# A minibinder against ribosomal protein S17, substitution by substitution

A tyrosine, set among leucines on a helix, is the landmark of this site on 30S ribosomal protein S17 from Vibrio parahaemolyticus. The starting design is a helical minibinder of 72 residues. All structures and effects on binding described here come from computational prediction, with no laboratory measurement behind them.

Target sequence: MDVIEQVFEKNRELEFLVNERRANGFRIRDYLAELKVHVEEINGLAVKALKKKLVLNQYDDVCKIIERWDSILSYHLDGIGYLRIPPEKSLKPVSLSKKENKKILIGKVIRSGKMEKTVTVQIDRFKKHNPTGKMIKKSSKYLVHDEHSLCDEGDYIIIAECRPISKRKNFVFVRKIY

Starting binder: SIFRVLRKFRETNDPEIFAQLANIMIDKEGFSFEQARNIMLLAYELRKDDPNFSISEERIEEILRFFYKQRQ

Co-folded model of the target and the binder:
Amino acid sequence: MDVIEQVFEKNRELEFLVNERRANGFRIRDYLAELKVHVEEINGLAVKALKKKLVLNQYDDVCKIIERWDSILSYHLDGIGYLRIPPEKSLKPVSLSKKENKKILIGKVIRSGKMEKTVTVQIDRFKKHNPTGKMIKKSSKYLVHDEHSLCDEGDYIIIAECRPISKRKNFVFVRKIY
Amino acid sequence: SIFRVLRKFRETNDPEIFAQLANIMIDKEGFSFEQARNIMLLAYELRKDDPNFSISEERIEEILRFFYKQRQ
Repeated sequence: MDVIEQVFEKNRELEFLVNERRANGFRIRDYLAELKVHVEEINGLAVKALKKKLVLNQYDDVCKIIERWDSILSYHLDGIGYLRIPPEKSLKPVSLSKKENKKILIGKVIRSGKMEKTVTVQIDRFKKHNPTGKMIKKSSKYLVHDEHSLCDEGDYIIIAECRPISKRKNFVFVRKIY
Repeated sequence: SIFRVLRKFRETNDPEIFAQLANIMIDKEGFSFEQARNIMLLAYELRKDDPNFSISEERIEEILRFFYKQRQ
């Protein structure tokens, strides 16, 4: 996998991690040291990507990724109210240069092996009720194409919207998170 | 770091930001002449339509030659 794609992929993984932690009631400051390690990894990949022959959109996207994570870290490390709203809530994640608005989701494989090259993925969203409340869970299920049959029940995976592969299957497996 | 300079480049109209970028790429990150030139031209291309931002391709090359000459 080329290093430019690695920057984009690591950025998507980090956005997922931050969103998952926020959904579970964590603030950035609760895992700031962990976040810093991941951002340093992205920055290392970004330096390598900047040494490649980039086209303008790739350069712009790489720069925007770097700026977003730098803004998030700087806000929380220094405690300076640079923005009235924390940047992870006010700045949009970087859109890829292909300009397709295809939906990218992260979910858990709940069924595999029943249909050829197809897994069922459950997408859970959680809202934390204020300090006295419990987590409210909302779930959706999708049929996901797994061309190489790499997914097993219990895996957390990234899926992407695509043109319908069959009448009810319009998502494709992208990669495992772990 | 290169990232602070990249951020400054997108936020300010200071034409000397190219010299700062070249210095960091060469001294800290080990970019070759062609790699540094590519990045500086891309940075210019993003800003070339800004009427308050102006730097020529010749000026970019002068900056790069100055910093790479220091390393010989």

That tyrosine is the target's Tyr59, and the binder's Leu6, Ile39, Leu42, Ala43 and Leu46 initially gather around it. Nearby, binder Phe3 and Phe31 cover nonpolar surface, while Arg7 and Arg10 pair with target carboxylates. Each variant is built on the running best and compared with it. Substituted residues always belong to the binder.

## Aspartate in place of Asn13, glutamate in place of Asp27, alanine in place of Leu46

Asn13 and Asp27 have no steady partners, while Leu46 lies against target Leu56, Tyr59 and Asp60. The variant is a better predicted binder and becomes the running best.

Ala46 only grazes the target, and Asp13 remains free, but Glu27 hydrogen-bonds to target Tyr156. The pose shifts, bringing the binder's N-terminus against the backbone of target Lys176 and Ile177. A longer acid and a smaller residue at 46 may permit this seating, though their contributions cannot be separated.

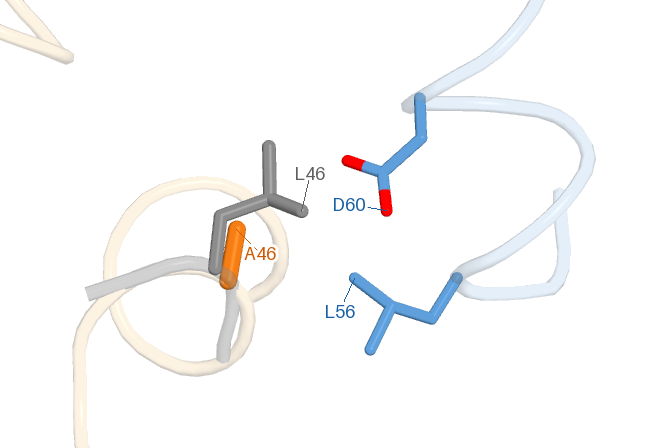
Alanine in place of Leu46 near target Leu56 and Asp60, with the old binder laid onto the new pose; old side chains are gray, new ones orange and target residues blue. Throughout, dashed lines are the polar contacts of just the one model drawn; the description keeps to bonds found in a majority of the models.

## Leucine in place of Lys8, glutamate in place of Gln70

Lys8 rests on target Ile106, close to the like charge of Arg175; Gln70 brushes target Lys137. This pair is expected to enhance affinity, and both are carried forward.

Leu8 settles against target Ile158 and Ile177, while Glu70 has no steady contact. Removing a repulsion and matching a nonpolar patch is the likely explanation, although Leu8 is not tested alone.

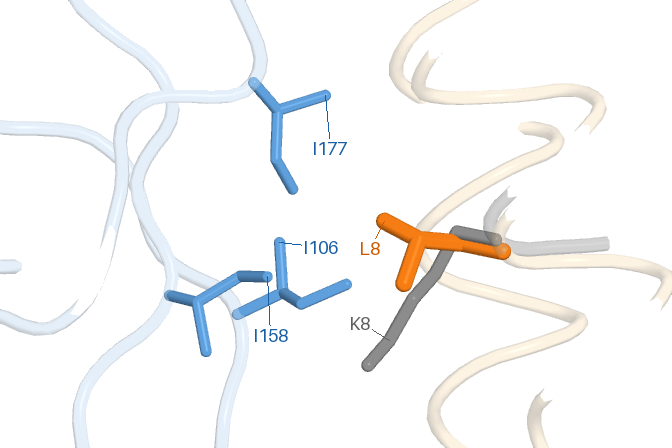
Leucine in place of Lys8, with target Ile106, Ile158 and Ile177.

## Leucine in place of Phe31, isoleucine in place of Leu42 and Ala43

Phe31 covers target Val47, Leu50 and Lys51, Leu42 meets Leu56 and Tyr59, and Ala43 just reaches Tyr59. The combination is predicted to be neutral, so the running best stands.

Leu31 keeps only Lys51, Ile42 adds target Leu54, and Ile43 still only skims Tyr59. Gains and losses may be cancelling.

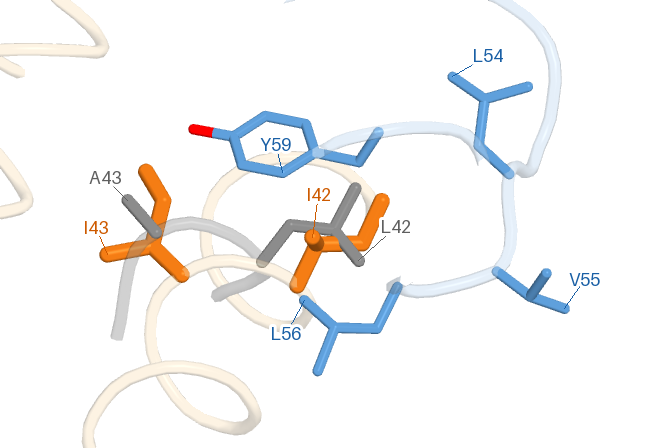
Isoleucine in place of Leu42 and Ala43, with target Leu54, Val55, Leu56 and Tyr59.

## Phenylalanine in place of Asn23, valine in place of Leu42

Asn23 lightly touches target Tyr156, and Leu42 sits on Leu56 and Tyr59. The result is a much poorer predicted binder and is set aside.

Phe23 finds target Phe126 and Val42 keeps the same partners, but the binder's Arg10 trades target Glu67 for Asp60, and its Lys28 loses a hydrogen bond. These changes do not readily explain so large a drop.

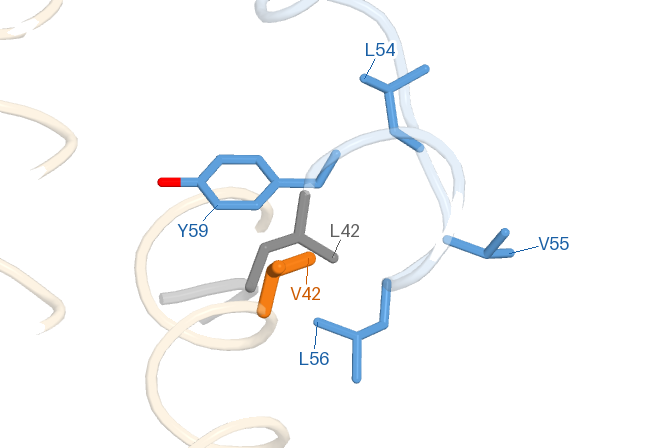
Valine in place of Leu42, with target Leu54, Val55, Leu56 and Tyr59.

## Glutamate in place of Phe31

The Phe31 ring spans target Val47, Leu50 and Lys51. Glutamate here is expected to reduce affinity sharply and is not kept.

Glu31 hardly reaches Lys51 and forms no salt bridge with it. The position appears to need nonpolar bulk, and lysine's hydrocarbon stem probably matters more here than its charge.

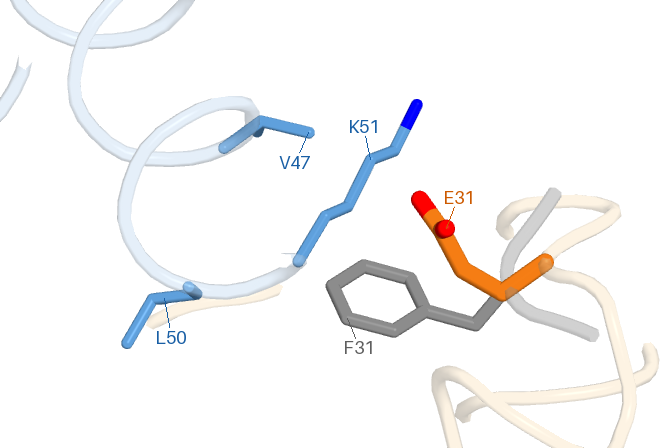
Glutamate in place of Phe31, with target Val47, Leu50 and Lys51.

## Isoleucine in place of Ala43

Ala43 makes only glancing contact with target Tyr59. On its own, isoleucine is predicted to be beneficial, giving a new running best.

Its contact with Tyr59 is still marginal, but binder Phe3 moves onto target Ala46 and Leu50, and Ile2 onto Tyr178. The benefit may be indirect, through the seating of the first helix. It also suggests that Leu31 or Ile42 masked this gain earlier.

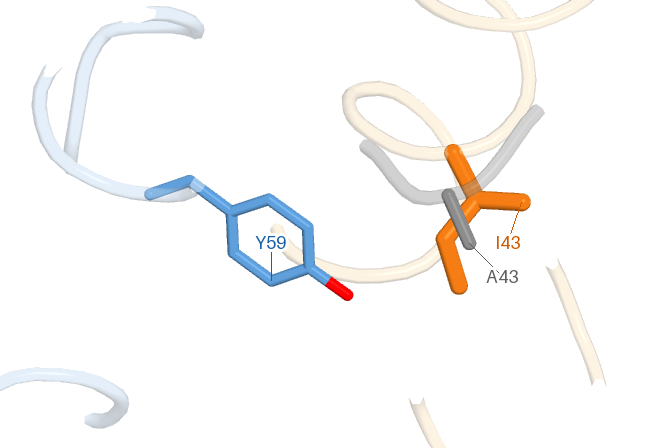
Isoleucine in place of Ala43, with target Tyr59.

## Asparagine in place of Phe3, leucine in place of Val5

Phe3 now nestles among target Ala46, Leu50, Val62, Cys63 and Ile66, and Val5 lies on Ile177 and Tyr178. The substitutions are predicted to be strongly deleterious and are discarded.

Asn3 retains Ile66 and hydrogen-bonds to target Asp70, while Leu5 loses Ile177. An exposed hydrogen bond is probably poor compensation for vacating a hydrophobic pocket.

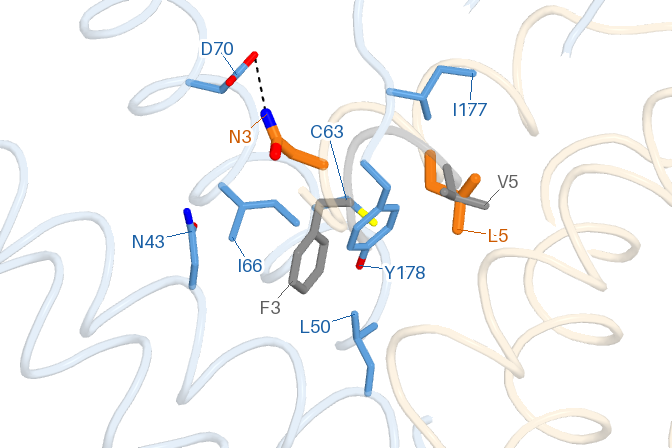
Asparagine in place of Phe3 and leucine in place of Val5, with target residues including Leu50, Ile66, Asp70, Ile177 and Tyr178.

## Glutamine in place of Ile24, glutamate in place of Phe67

Ile24 contacts target Tyr156 and Tyr178; Phe67 contacts target Phe126. This variant is a far poorer predicted binder and is dropped.

Its position on the target is too uncertain for contacts to be read. Both substitutions put polar groups where aromatic rings had nonpolar partners, a plausible cause.

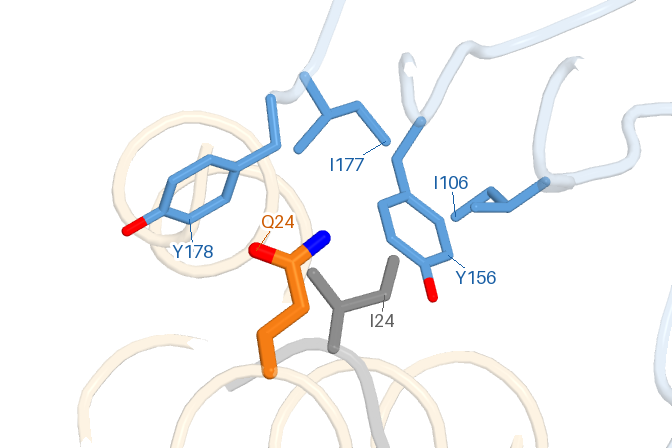
Glutamine in place of Ile24, with the variant laid onto the earlier design's pose beside target Ile106, Tyr156, Ile177 and Tyr178.

## Tryptophan in place of Gln35, leucine in place of Ala46

Gln35 leans on target Lys51, and Ala46 on Leu56. Enlarging both is expected to reduce affinity greatly, and neither is retained.

Trp35 stays on Lys51 and hydrogen-bonds to its backbone, while Leu46 regains target Tyr59. Added contacts do not account for the loss, although the result fits the earlier hint that this pose prefers a small residue at 46.

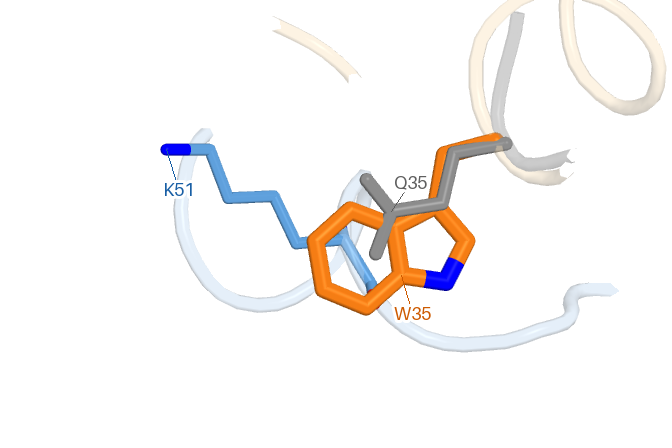
Tryptophan in place of Gln35, with target Lys51.

## Methionine in place of Phe31

In the running best, Phe31 rests on target Leu50 and Lys51. Methionine makes a poorer predicted binder, so phenylalanine stays.

Met31 leaves Leu50 and scarcely touches Lys51. Leucine and glutamate also lost Leu50, suggesting that the broad, rigid ring matters beyond hydrophobicity alone.

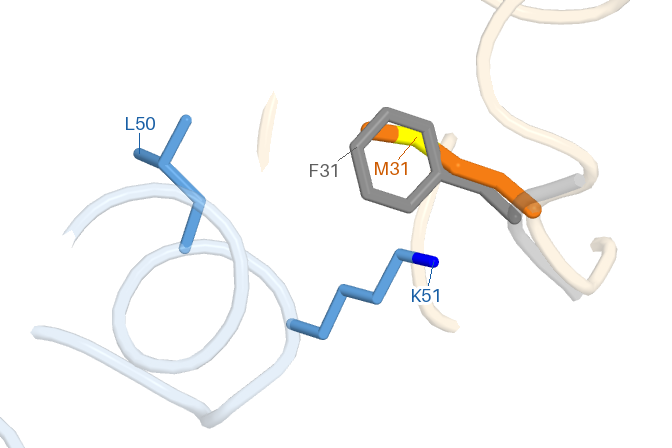
Methionine in place of Phe31, with target Leu50 and Lys51.

## Tyrosine in place of Phe3, histidine in place of Arg4, glutamine in place of Arg59

Phe3 occupies its pocket. Arg4 forms a salt bridge with target Asp70, hydrogen-bonds to Ser74 and the Lys176 backbone, and lies along Ile177. Arg59 skims target Phe126, Lys128 and Met135. The set is predicted to be deleterious and is left behind.

Tyr3 moves toward target Glu67 and Asp70, perhaps because its hydroxyl resists burial. His4 keeps only Ile177, and Gln59 has no steady partner. Either first-helix substitution could explain the decline.

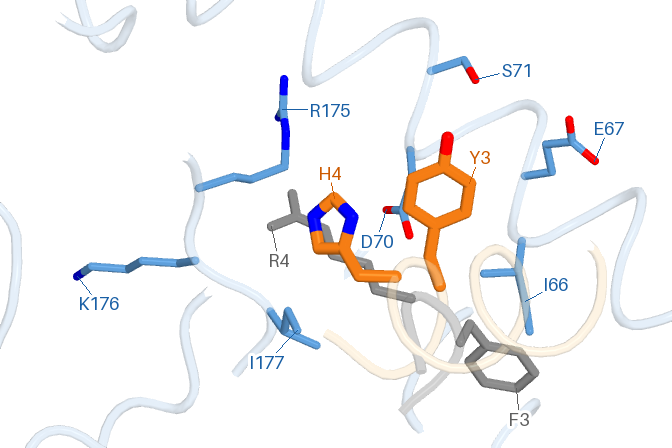
Tyrosine in place of Phe3 and histidine in place of Arg4, with target residues including Ile66, Glu67, Asp70, Lys176 and Ile177.

## Leucine in place of Phe3, asparagine in place of Arg4, phenylalanine in place of Leu6

Phe3 and Arg4 hold the contacts just described, and Leu6 touches target Leu50. Predicted affinity falls steeply, leaving the running best unchanged.

Leu3 meets target Asn43, Val47 and Ile66, missing much of the pocket. Asn4 hydrogen-bonds to the Ile177 backbone but gives up the Asp70 salt bridge. Phe6 stays on Leu50, while binder Phe31 loses it. The cost is plausibly shared.

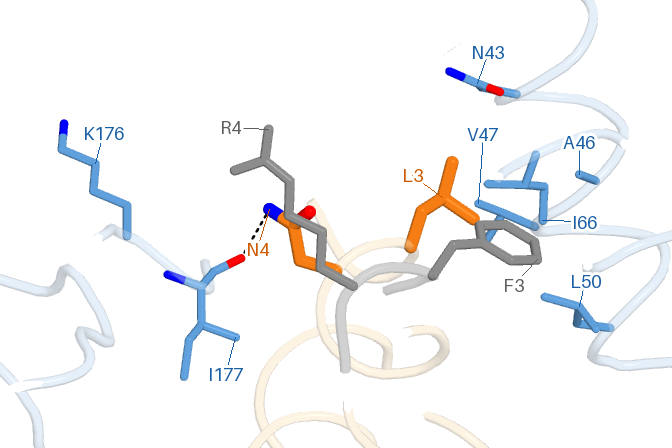
Leucine in place of Phe3 and asparagine in place of Arg4, with target residues including Asn43, Val47, Ile66 and Ile177.

## Histidine in place of Asn52

Asn52 sits in a loop without steady target contact. The substitution is predicted to be neutral and is not adopted. His52 is equally unengaged, as expected for a position outside the interface.

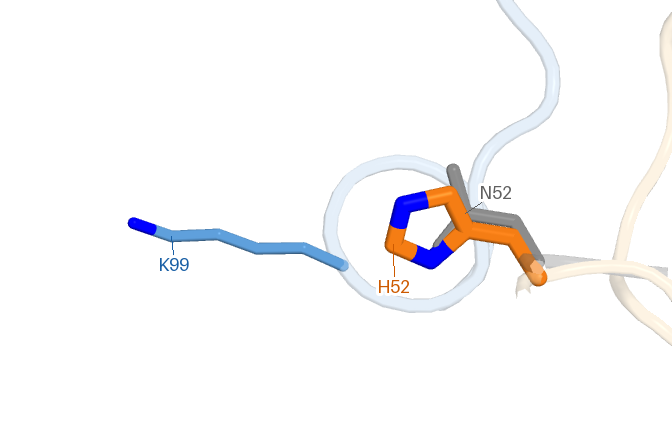
Histidine in place of Asn52, with target Lys99.

## Leucine in place of Pro15, methionine in place of Gln20, histidine in place of Glu62

Pro15 has no steady partner. Gln20 hydrogen-bonds to the backbone of target Asp124 and touches Phe126, while Glu62 pairs with target Lys128. Together the substitutions are expected to reduce affinity severely, and none is kept.

Leu15 grazes target Met135, Met20 turns to Ile106 and Tyr156, and His62 disengages. The new nonpolar contacts apparently cannot make up for the lost hydrogen bond and salt bridge.

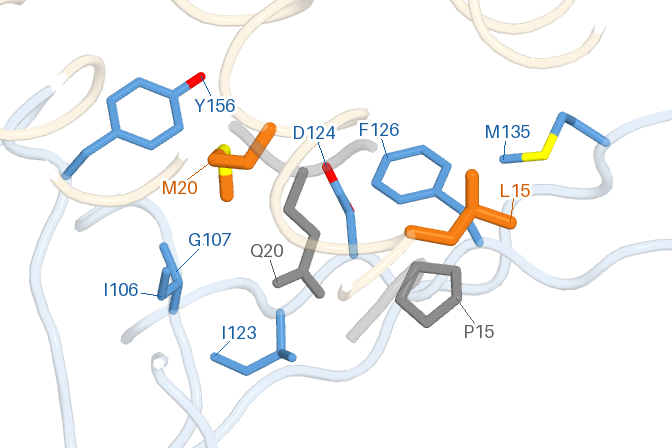
Methionine in place of Gln20 and leucine in place of Pro15, with target residues including Ile106, Asp124, Phe126, Met135 and Tyr156.

## Alanine in place of Lys28, arginine in place of Ile39 and Phe66

Lys28 lies against target Tyr156 and Tyr178, Ile39 brushes Leu50 and Tyr59, and Phe66 covers Phe126, Met135 and Ile136. The variant is predicted to be highly deleterious and goes no further.

No reliable binding arrangement emerges. Arginines facing nonpolar surfaces may be responsible, or may disturb the binder's own fold, and shortening Lys28 could contribute.

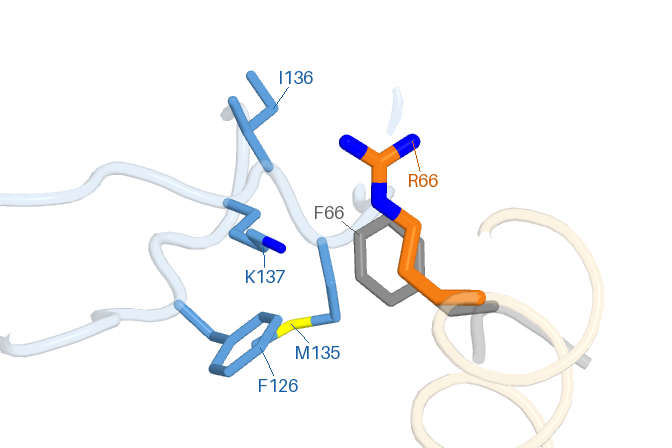
Arginine in place of Phe66, with target Phe126, Met135, Ile136 and Lys137.

## Glutamate in place of Leu8, asparagine in place of Asp13, threonine in place of Ala19

Leu8 contacts target Leu96, Ile158 and Ile177. Asp13 now hydrogen-bonds to the backbone of target Lys98, and Ala19 touches Phe126. A much poorer predicted binder results, and it is passed over.

The model cannot place it with confidence. Glu8 is a reasonable suspect, since it returns charge to the nonpolar patch where lysine once sat.

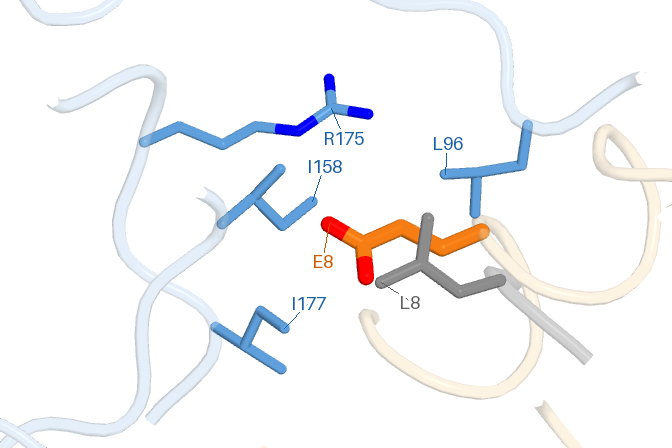
Glutamate in place of Leu8, with the variant laid onto the earlier design's pose beside target Leu96, Ile158, Arg175 and Ile177.

## Glutamate in place of Gln35 and Arg59, leucine in place of Phe67

Gln35 touches target Lys51, Arg59 skims the surface around Lys128, and Phe67 meets Phe126. These substitutions are expected to reduce affinity and are not taken up.

Glu35 and Leu67 keep the same partners, and neither glutamate gains a salt bridge. Binder Phe3 slips from target Val62 and Cys63, but the cause is unclear.

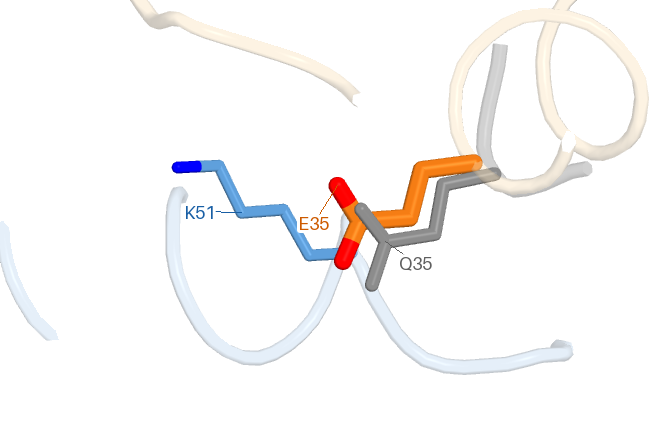
Glutamate in place of Gln35, with target Lys51.

## Isoleucine in place of Leu6, aspartate in place of Arg7, tyrosine in place of Leu42

Leu6 touches target Leu50, Arg7 lies against Glu67, and Leu42 fits among Leu54, Val55, Leu56 and Tyr59. The combination is predicted to be strongly deleterious, and the running best holds.

Ile6 switches to target Cys63, Asp7 brings negative charge beside Glu67, and Tyr42 loses Leu54 and Val55. Binder Arg4 also loses its salt bridge. Repulsion and poorer fit probably combine.

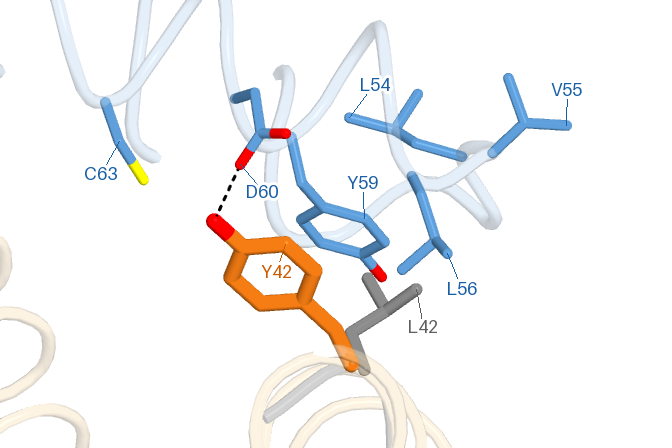
Tyrosine in place of Leu42, with target Leu54, Val55, Leu56, Tyr59, Asp60 and Cys63.

## What the predictions favor

The overall best is the variant that introduced Ile43 alone, carrying Leu8, Asp13, Glu27, Ala46 and Glu70 from before. It is a far better predicted binder than the starting design, with a confidently modelled interface.

Final binder: SIFRVLRLFRETDDPEIFAQLANIMIEKEGFSFEQARNIMLLIYEARKDDPNFSISEERIEEILRFFYKERQ

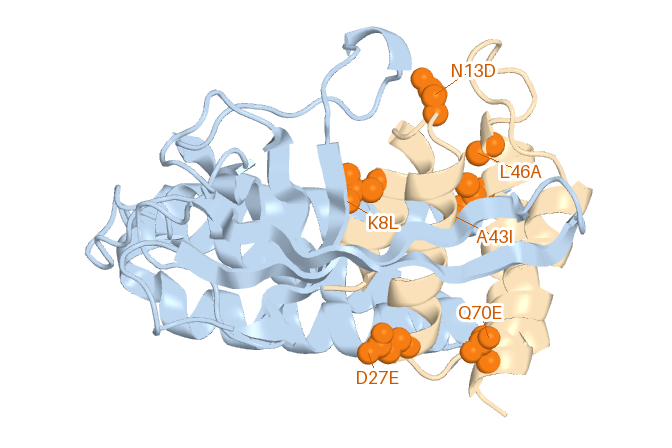
The final complex, with the target pale blue, the binder pale orange and side chains that differ from the start as orange spheres.

On the target's helices, the predictions favor phenylalanine at binder positions 3 and 31, both contacting target Leu50, and leucine at 42 beside Tyr59. Isoleucine at 43 helps, apparently indirectly, and alanine seems to suit 46. Positive charge at binder positions 4, 7 and 10 complements target Asp70, Glu67 and Asp60.

On the strands, they favor nonpolar residues at binder positions 8, 24, 66 and 67, against the target's isoleucines and aromatic rings. Polar partners complete the surface: binder Gln20 with the Asp124 backbone, Glu27 with Tyr156, and Glu62 with Lys128.

Only the preferences at 31 and 43 rest on single substitutions; the others are inferred from combinations and contacts. The predictions argue against polar or charged groups on the nonpolar patches, an acid beside target Glu67, and extra bulk or hydrophobicity gained at the expense of a hydrogen bond or salt bridge.